Nanobody variants against proteinase inhibitor I13

The target was proteinase inhibitor I13 from Pentapetalae: MASICEQVEQGKTSWPELVGETGECAATTIKNENPLVNTRIILEGTVIPLIYICDRVLIWVNDKGITIQTPTIG

The starting nanobody, numbered sequentially along its chain, was: EVQLVESGGGLVQPGRSLTLSCAASGFTISDYIMGWYRQAPGKQRELVAAIRDSGTLYADSVKGRFTISRDNAKNSIYLQMNSLRPEDTALYYCAALADETSKEYWGQGTQVTVSS

Folding the sequences together gives this model.
Amino acid sequence: MASICEQVEQGKTSWPELVGETGECAATTIKNENPLVNTRIILEGTVIPLIYICDRVLIWVNDKGITIQTPTIG
Amino acid sequence: EVQLVESGGGLVQPGRSLTLSCAASGFTISDYIMGWYRQAPGKQRELVAAIRDSGTLYADSVKGRFTISRDNAKNSIYLQMNSLRPEDTALYYCAALADETSKEYWGQGTQVTVSS
Repeated sequence: MASICEQVEQGKTSWPELVGETGECAATTIKNENPLVNTRIILEGTVIPLIYICDRVLIWVNDKGITIQTPTIG
Repeated sequence: EVQLVESGGGLVQPGRSLTLSCAASGFTISDYIMGWYRQAPGKQRELVAAIRDSGTLYADSVKGRFTISRDNAKNSIYLQMNSLRPEDTALYYCAALADETSKEYWGQGTQVTVSS
């Protein structure tokens, strides 16, 4: 059965290779590799709601804008 | 309340074109995934095309023939269907992922029949 969340999750869902890249480079790569997701670059330590969103990739960056953890759908 | 209303379906000969429209109300389409799905008799519903700000995705069977587009001012999406084939015959649904809890909304569908 096809649903929008199922379609998004059939694409790439995790980008461990992007740790150490700038957040902006990571965002561009992620959107190119799964065109149905959206990205949000977010500074480490930012408080966000603990909810799963099937089309969102959070890109956690340090104060130099460098990706510090694996970007993953959620 | 969320509503999706499809239009533009019909009976056409192979090789011809149709444009489907889907008008959305109750949410703003620009921030969410919008898509067209279809269900042929005896088959499961399948993705045809999807769109958001970051890009589009097409089923392999329609690439190069179908084009999804959106008009944010009219809160509507469209499906331009060119070079139609009998296997494109199906009920076509507009769909949306319209809230942050990953809930999905579906229209009632518009019938496309491609036959000689």

Every structure and binding outcome described here came from computation, and none was measured in an experiment.

1. With leucine in place of Ser102 in the binder's CDR3, the modelled interface deteriorated, and the starting design remained the baseline. Serine had hydrogen-bonded to the backbone of target Cys54. Leucine's side chain cannot do that, which may explain why the mutant had no reliable pose.

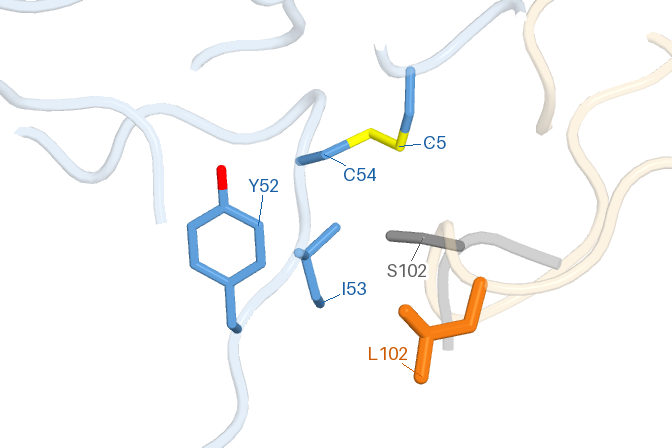
Leucine in place of Ser102, with the old side chain gray, the new one orange, and target Cys5, Tyr52, Ile53 and Cys54 blue. Only one of the repeated predictions is pictured each time, with dashes for its possible hydrogen bonds; some don't hold up in repeat predictions, and the text doesn't count them.

2. Valine in place of Gly55 in CDR2 was predicted to be very harmful. Glycine had only grazed target Pro35, so lost contacts explained little. The turn may have needed glycine's backbone freedom or lacked room for a branched side chain.

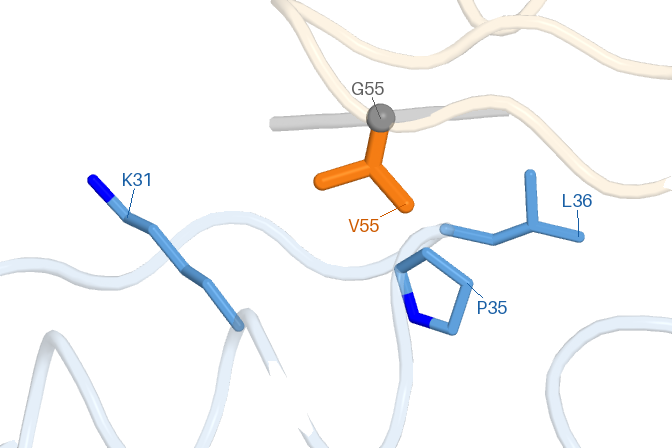
Valine in place of Gly55, overlaid on the baseline pose near target Lys31, Pro35 and Leu36.

3. Glycine in place of Leu57 in CDR2 made the modelled interface deteriorate sharply. Leucine had rested against target Gln7 and Leu36, and removing its side chain probably stripped away useful nonpolar cover.

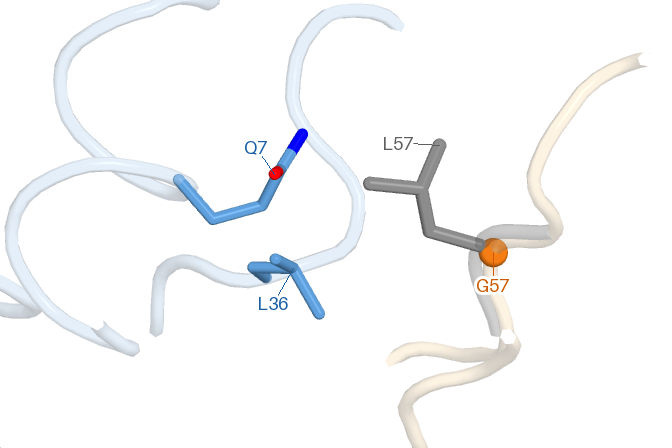
Glycine in place of Leu57, overlaid on the baseline pose near target Gln7 and Leu36.

4. Glutamate in place of Ser54 in CDR2 was predicted to do great harm. Serine had touched target Lys31 and hydrogen-bonded to the backbone of Pro35 and Val37. Charged glutamate cannot donate such bonds, a loss this particular baseline may have been unable to absorb.

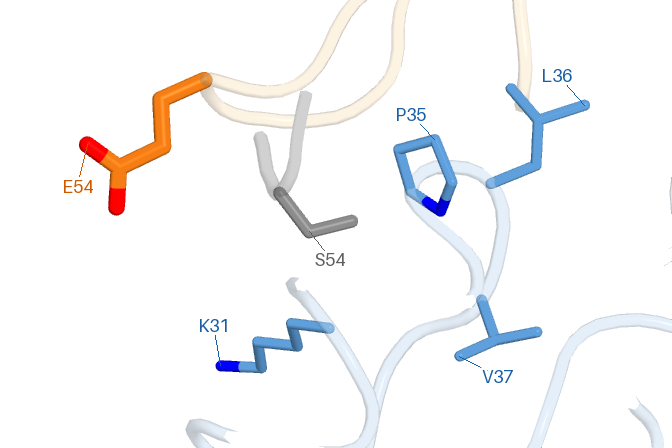
Glutamate in place of Ser54, overlaid on the baseline pose near target Lys31, Pro35 and Val37.

5. With asparagine in place of Leu97 in CDR3, the modelled interface deteriorated badly. Leucine had nestled among target Ile4, Cys5, Cys54 and Asp55. A polar amide was probably a poor match for this largely nonpolar patch.

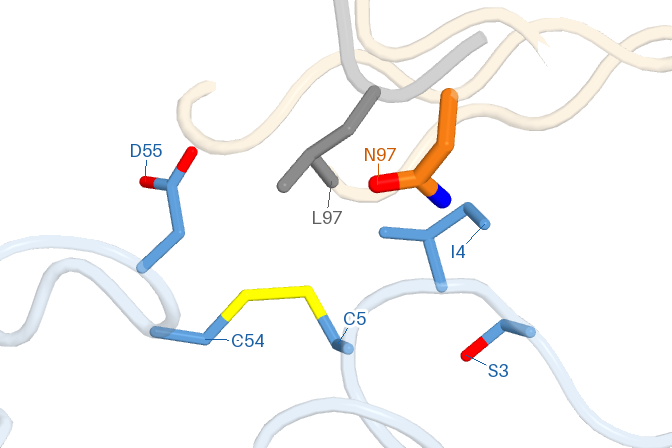
Asparagine in place of Leu97, beside target Ile4, Cys5, Cys54 and Asp55.

6. Leucine in place of Arg52 in CDR2 was predicted to be severely harmful. Arginine had lain along target Leu36, Val37 and Asn38, hydrogen-bonded to the Leu36 backbone and formed a salt bridge with Asp55. Leucine could supply neither polar interaction, the likely reason the mutant found no convincing pose.

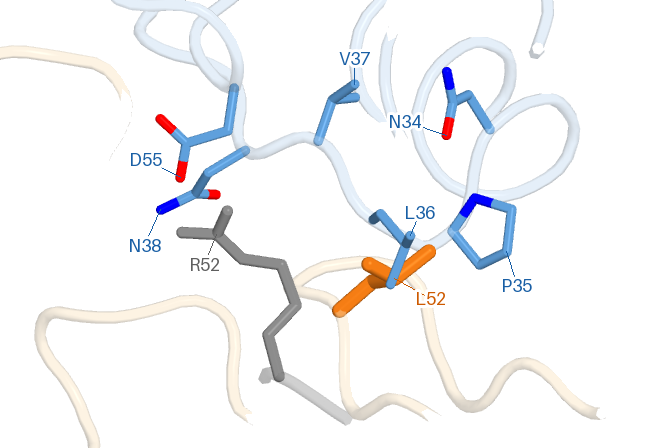
Leucine in place of Arg52, overlaid on the baseline pose near target Leu36, Val37, Asn38 and Asp55.

7. Methionine in place of Arg52, lysine in place of Gly55 and proline in place of Leu97 together made the modelled interface deteriorate greatly. The swaps removed the charge paired with target Asp55, the flexible residue near Pro35 and the leucine against Ile4. Each position had been sensitive alone, so no single swap could be blamed.

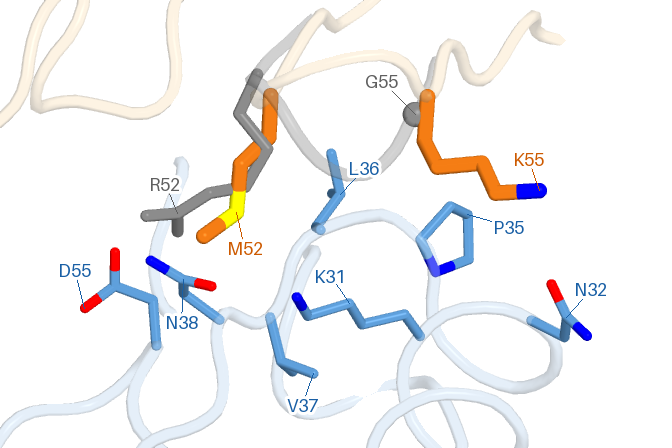
Methionine and lysine in place of Arg52 and Gly55, overlaid on the baseline pose near target Pro35, Leu36 and Asp55.

8. For phenylalanine in place of Arg52, the predicted harm was large. The ring offered bulk but no charge for target Asp55 and no donor for the Leu36 backbone. Like the leucine swap here, it suggested that hydrophobic contact could not stand in for arginine's polar tip.

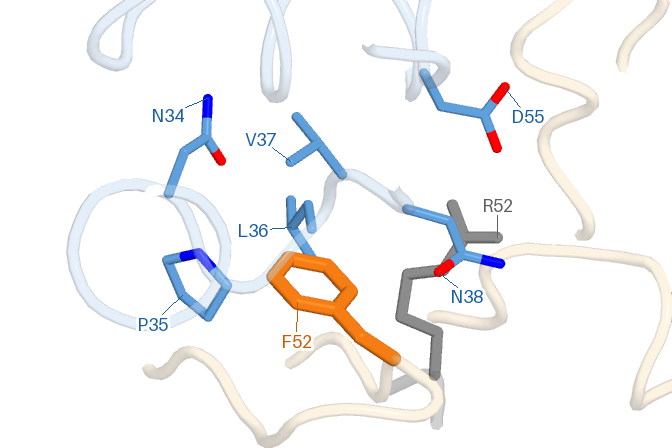
Phenylalanine in place of Arg52, overlaid on the baseline pose near target Leu36, Val37 and Asp55.

9. The mutant with isoleucine in place of Thr56, tyrosine in place of Leu97 and lysine in place of Glu104 showed a steep deterioration of the modelled interface. In CDR3, Glu104 had touched target Ser3 and Ile4 and hydrogen-bonded to the backbone of Ile4 and Cys5, whereas binder Thr56 had scarcely reached target Pro35. Lysine cannot accept hydrogen bonds from backbone amides, and tyrosine may have crowded leucine's site, but the effects were not separated.

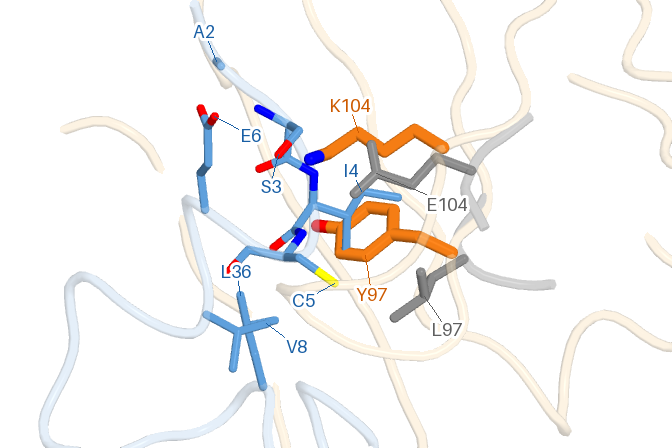
Tyrosine and lysine in place of Leu97 and Glu104, overlaid on the baseline pose near target Ser3, Ile4 and Cys5.

10. Histidine in place of Arg52, asparagine in place of Leu57 and tyrosine in place of Ser102 were jointly predicted to be very harmful. Histidine, shorter and mostly neutral, probably could not keep the salt bridge to target Asp55. Poorer cover of target Leu36 or crowding near Cys54 could also have contributed.

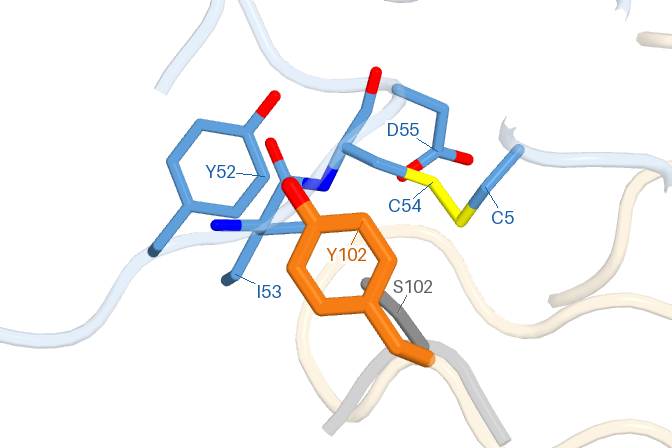
Tyrosine in place of Ser102, overlaid on the baseline pose near target Tyr52, Ile53 and Cys54.

11. With serine in place of Tyr32, asparagine in place of Ser102 and glycine in place of Lys103, the modelled interface improved, and this mutant became the baseline. Binder Asn102 kept the hydrogen bond to the backbone of target Cys54, added one to that of Tyr52, and leaned on Ile53 and Cys54. Binder positions 32 and 103 made no lasting contact before or after. The amide's extra reach was therefore a plausible cause, though it was not tested alone.

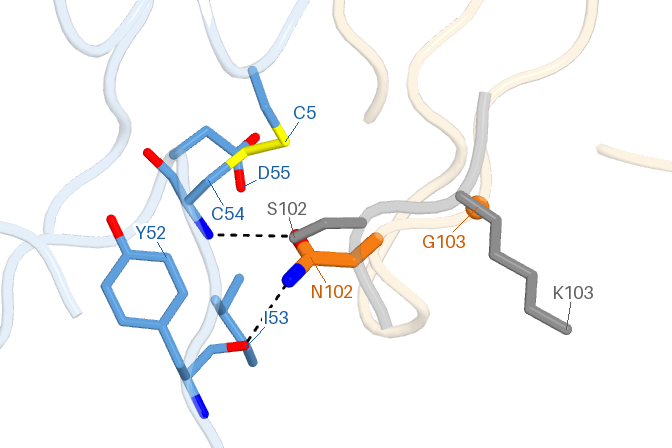
Asparagine and glycine in place of Ser102 and Lys103, with target Tyr52, Ile53 and Cys54.

12. Aspartate in place of Ser54, glutamate in place of Gly103 and lysine in place of Glu104 were predicted to be highly harmful. Position 103 had been free of the target, but the other two swaps altered side chains bonded to its backbone, at Pro35 and Val37 and at Ile4 and Cys5. The charge reversal at binder position 104 was again a suspect, without proof.

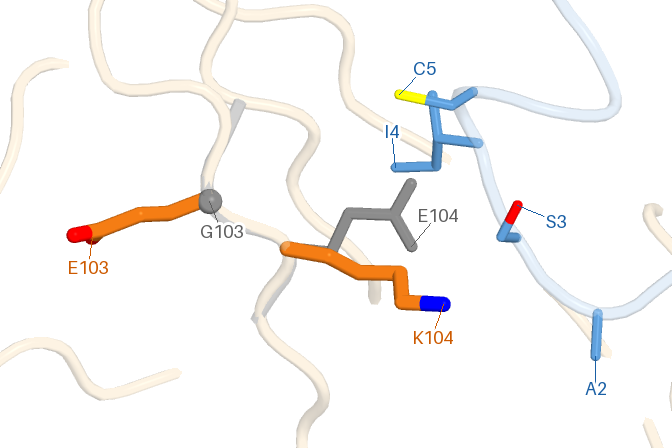
Lysine and glutamate in place of Glu104 and Gly103, overlaid on the baseline pose near target Ser3, Ile4 and Cys5.

13. Leucine in place of Ile33, proline in place of Asp99 and lysine in place of Gly103 improved the modelled interface, and all three entered the baseline. In CDR1, Leu33 kept isoleucine's contacts with target Ile4 and Leu36 but not Asp55, while positions 99 and 103 still made no steady contact. Elsewhere, binder Glu100 gained a salt bridge to target Arg56, perhaps because proline reshaped CDR3. The improvement came although binder Tyr37 lost its hydrogen bond to the target's Ser3 backbone, and binder Ala50 and Leu57 parted from target Leu36 and Gln7, respectively.

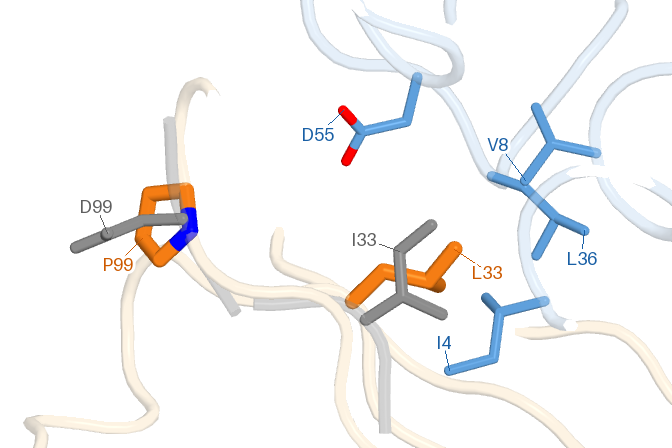
Leucine and proline in place of Ile33 and Asp99, with target Ile4, Val8, Leu36 and Asp55.

14. With tyrosine in place of Arg52, leucine in place of Ser54 and glutamine in place of Asn102, the modelled interface deteriorated drastically. All three replaced residues had hydrogen-bonded to the target's backbone, and arginine had also paired with target Asp55. Earlier single swaps suggested that losing arginine could have been enough, but there was no dependable pose to inspect.

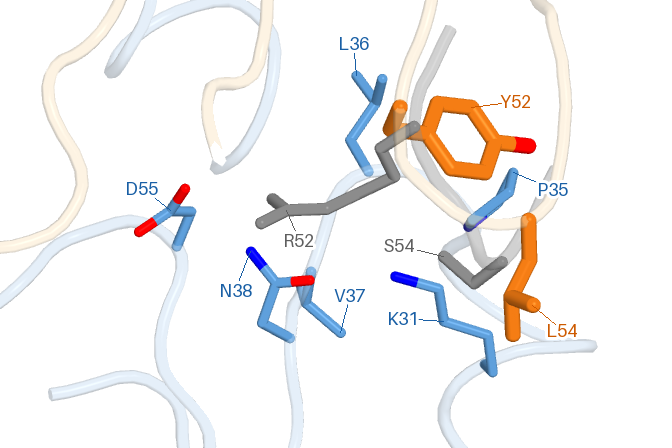
Tyrosine and leucine in place of Arg52 and Ser54, beside target Lys31, Pro35, Leu36 and Asp55.

15. Glutamate in place of Ser54, tried on the current baseline, was predicted to be essentially harmless, though it was not carried forward. Serine's contacts with target Lys31, Pro35 and Val37 disappeared, and glutamate formed no stable ones of its own. The same swap had been very harmful in mutant 4, so the contacts gained by CDR3 since then may have made this position less critical.

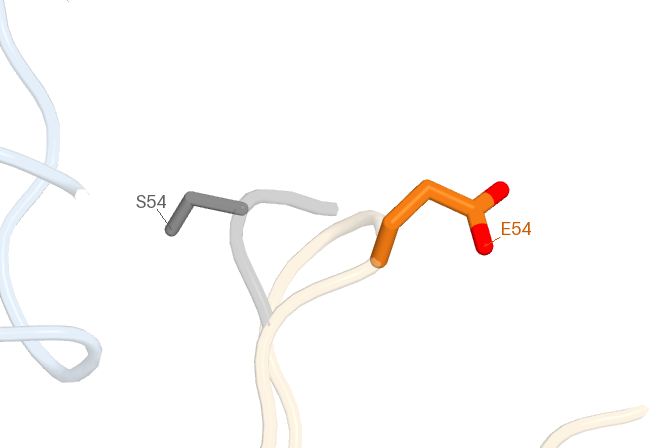
Glutamate in place of Ser54, with the baseline binder overlaid on the mutant's pose.

16. Isoleucine in place of Leu33, tyrosine in place of Glu100 and histidine in place of Glu104 brought a large deterioration in the modelled interface. One lost carboxylate had paired with target Arg56, and the other had held the backbone of Ile4 and Cys5. Isoleucine had served at position 33 in earlier baselines, so the missing acids seemed the likelier cause.

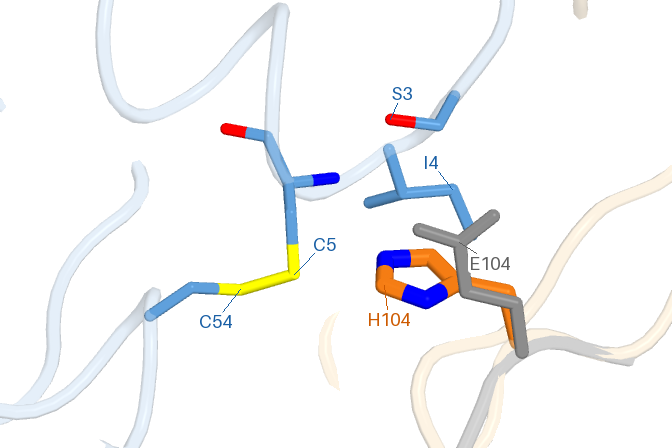
Histidine in place of Glu104, overlaid on the baseline pose near target Ser3, Ile4, Cys5 and Cys54.

17. Tyrosine in place of Ser32, the starting residue at this CDR1 position, was predicted to be helpful and was kept. Neither side chain touched the target consistently, so direct contacts did not explain the gain. Elsewhere, framework Arg45 came to rest against target Met1, and binder Ser54 lost its hydrogen bond to the backbone of target Val37.

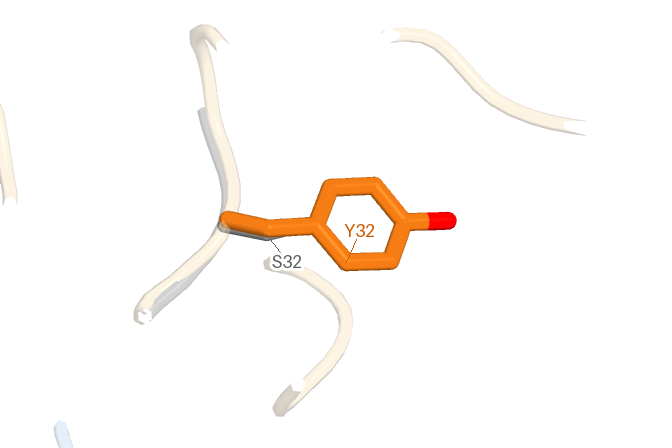
Tyrosine in place of Ser32, with no target residue near enough to be drawn.

Mutant 17 was the best design overall, with a confidently modelled interface that was greatly improved over the start. Its net swaps were leucine in place of Ile33, proline in place of Asp99 and asparagine in place of Ser102.

Its sequence was: EVQLVESGGGLVQPGRSLTLSCAASGFTISDYLMGWYRQAPGKQRELVAAIRDSGTLYADSVKGRFTISRDNAKNSIYLQMNSLRPEDTALYYCAALAPETNKEYWGQGTQVTVSS

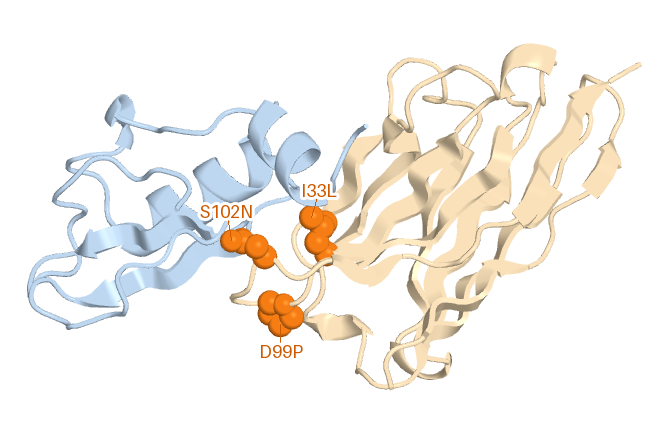
The final complex, with the target pale blue, the binder pale orange and the side chains that differ from the start as orange spheres.

The predictions favored nonpolar cover for two target residues: Ile4, met by binder Leu33, Tyr37, Ala95, Leu97 and Trp106, and Leu36, met by binder Leu33 and Leu57. Around these they favored polar side chains matched to the target's backbone and charges. Binder Arg52 engaged target Asp55 and the Leu36 backbone, and binder Glu100 paired with target Arg56. Binder Glu104 held the target backbone at Ile4 and Cys5, as binder Asn102 did at Tyr52 and Cys54. Support for Glu100, Glu104 and Asn102, as for Leu33 and Pro99, came only from combined swaps.

The predictions also favored keeping binder Gly55 and Tyr32, although they made little or no contact. They argued against hydrophobic replacements for Arg52, glycine at 57, asparagine at 97 and leucine at 102. Serine was the safer choice at 54, where glutamate was tolerated only after the modelled interface had improved elsewhere.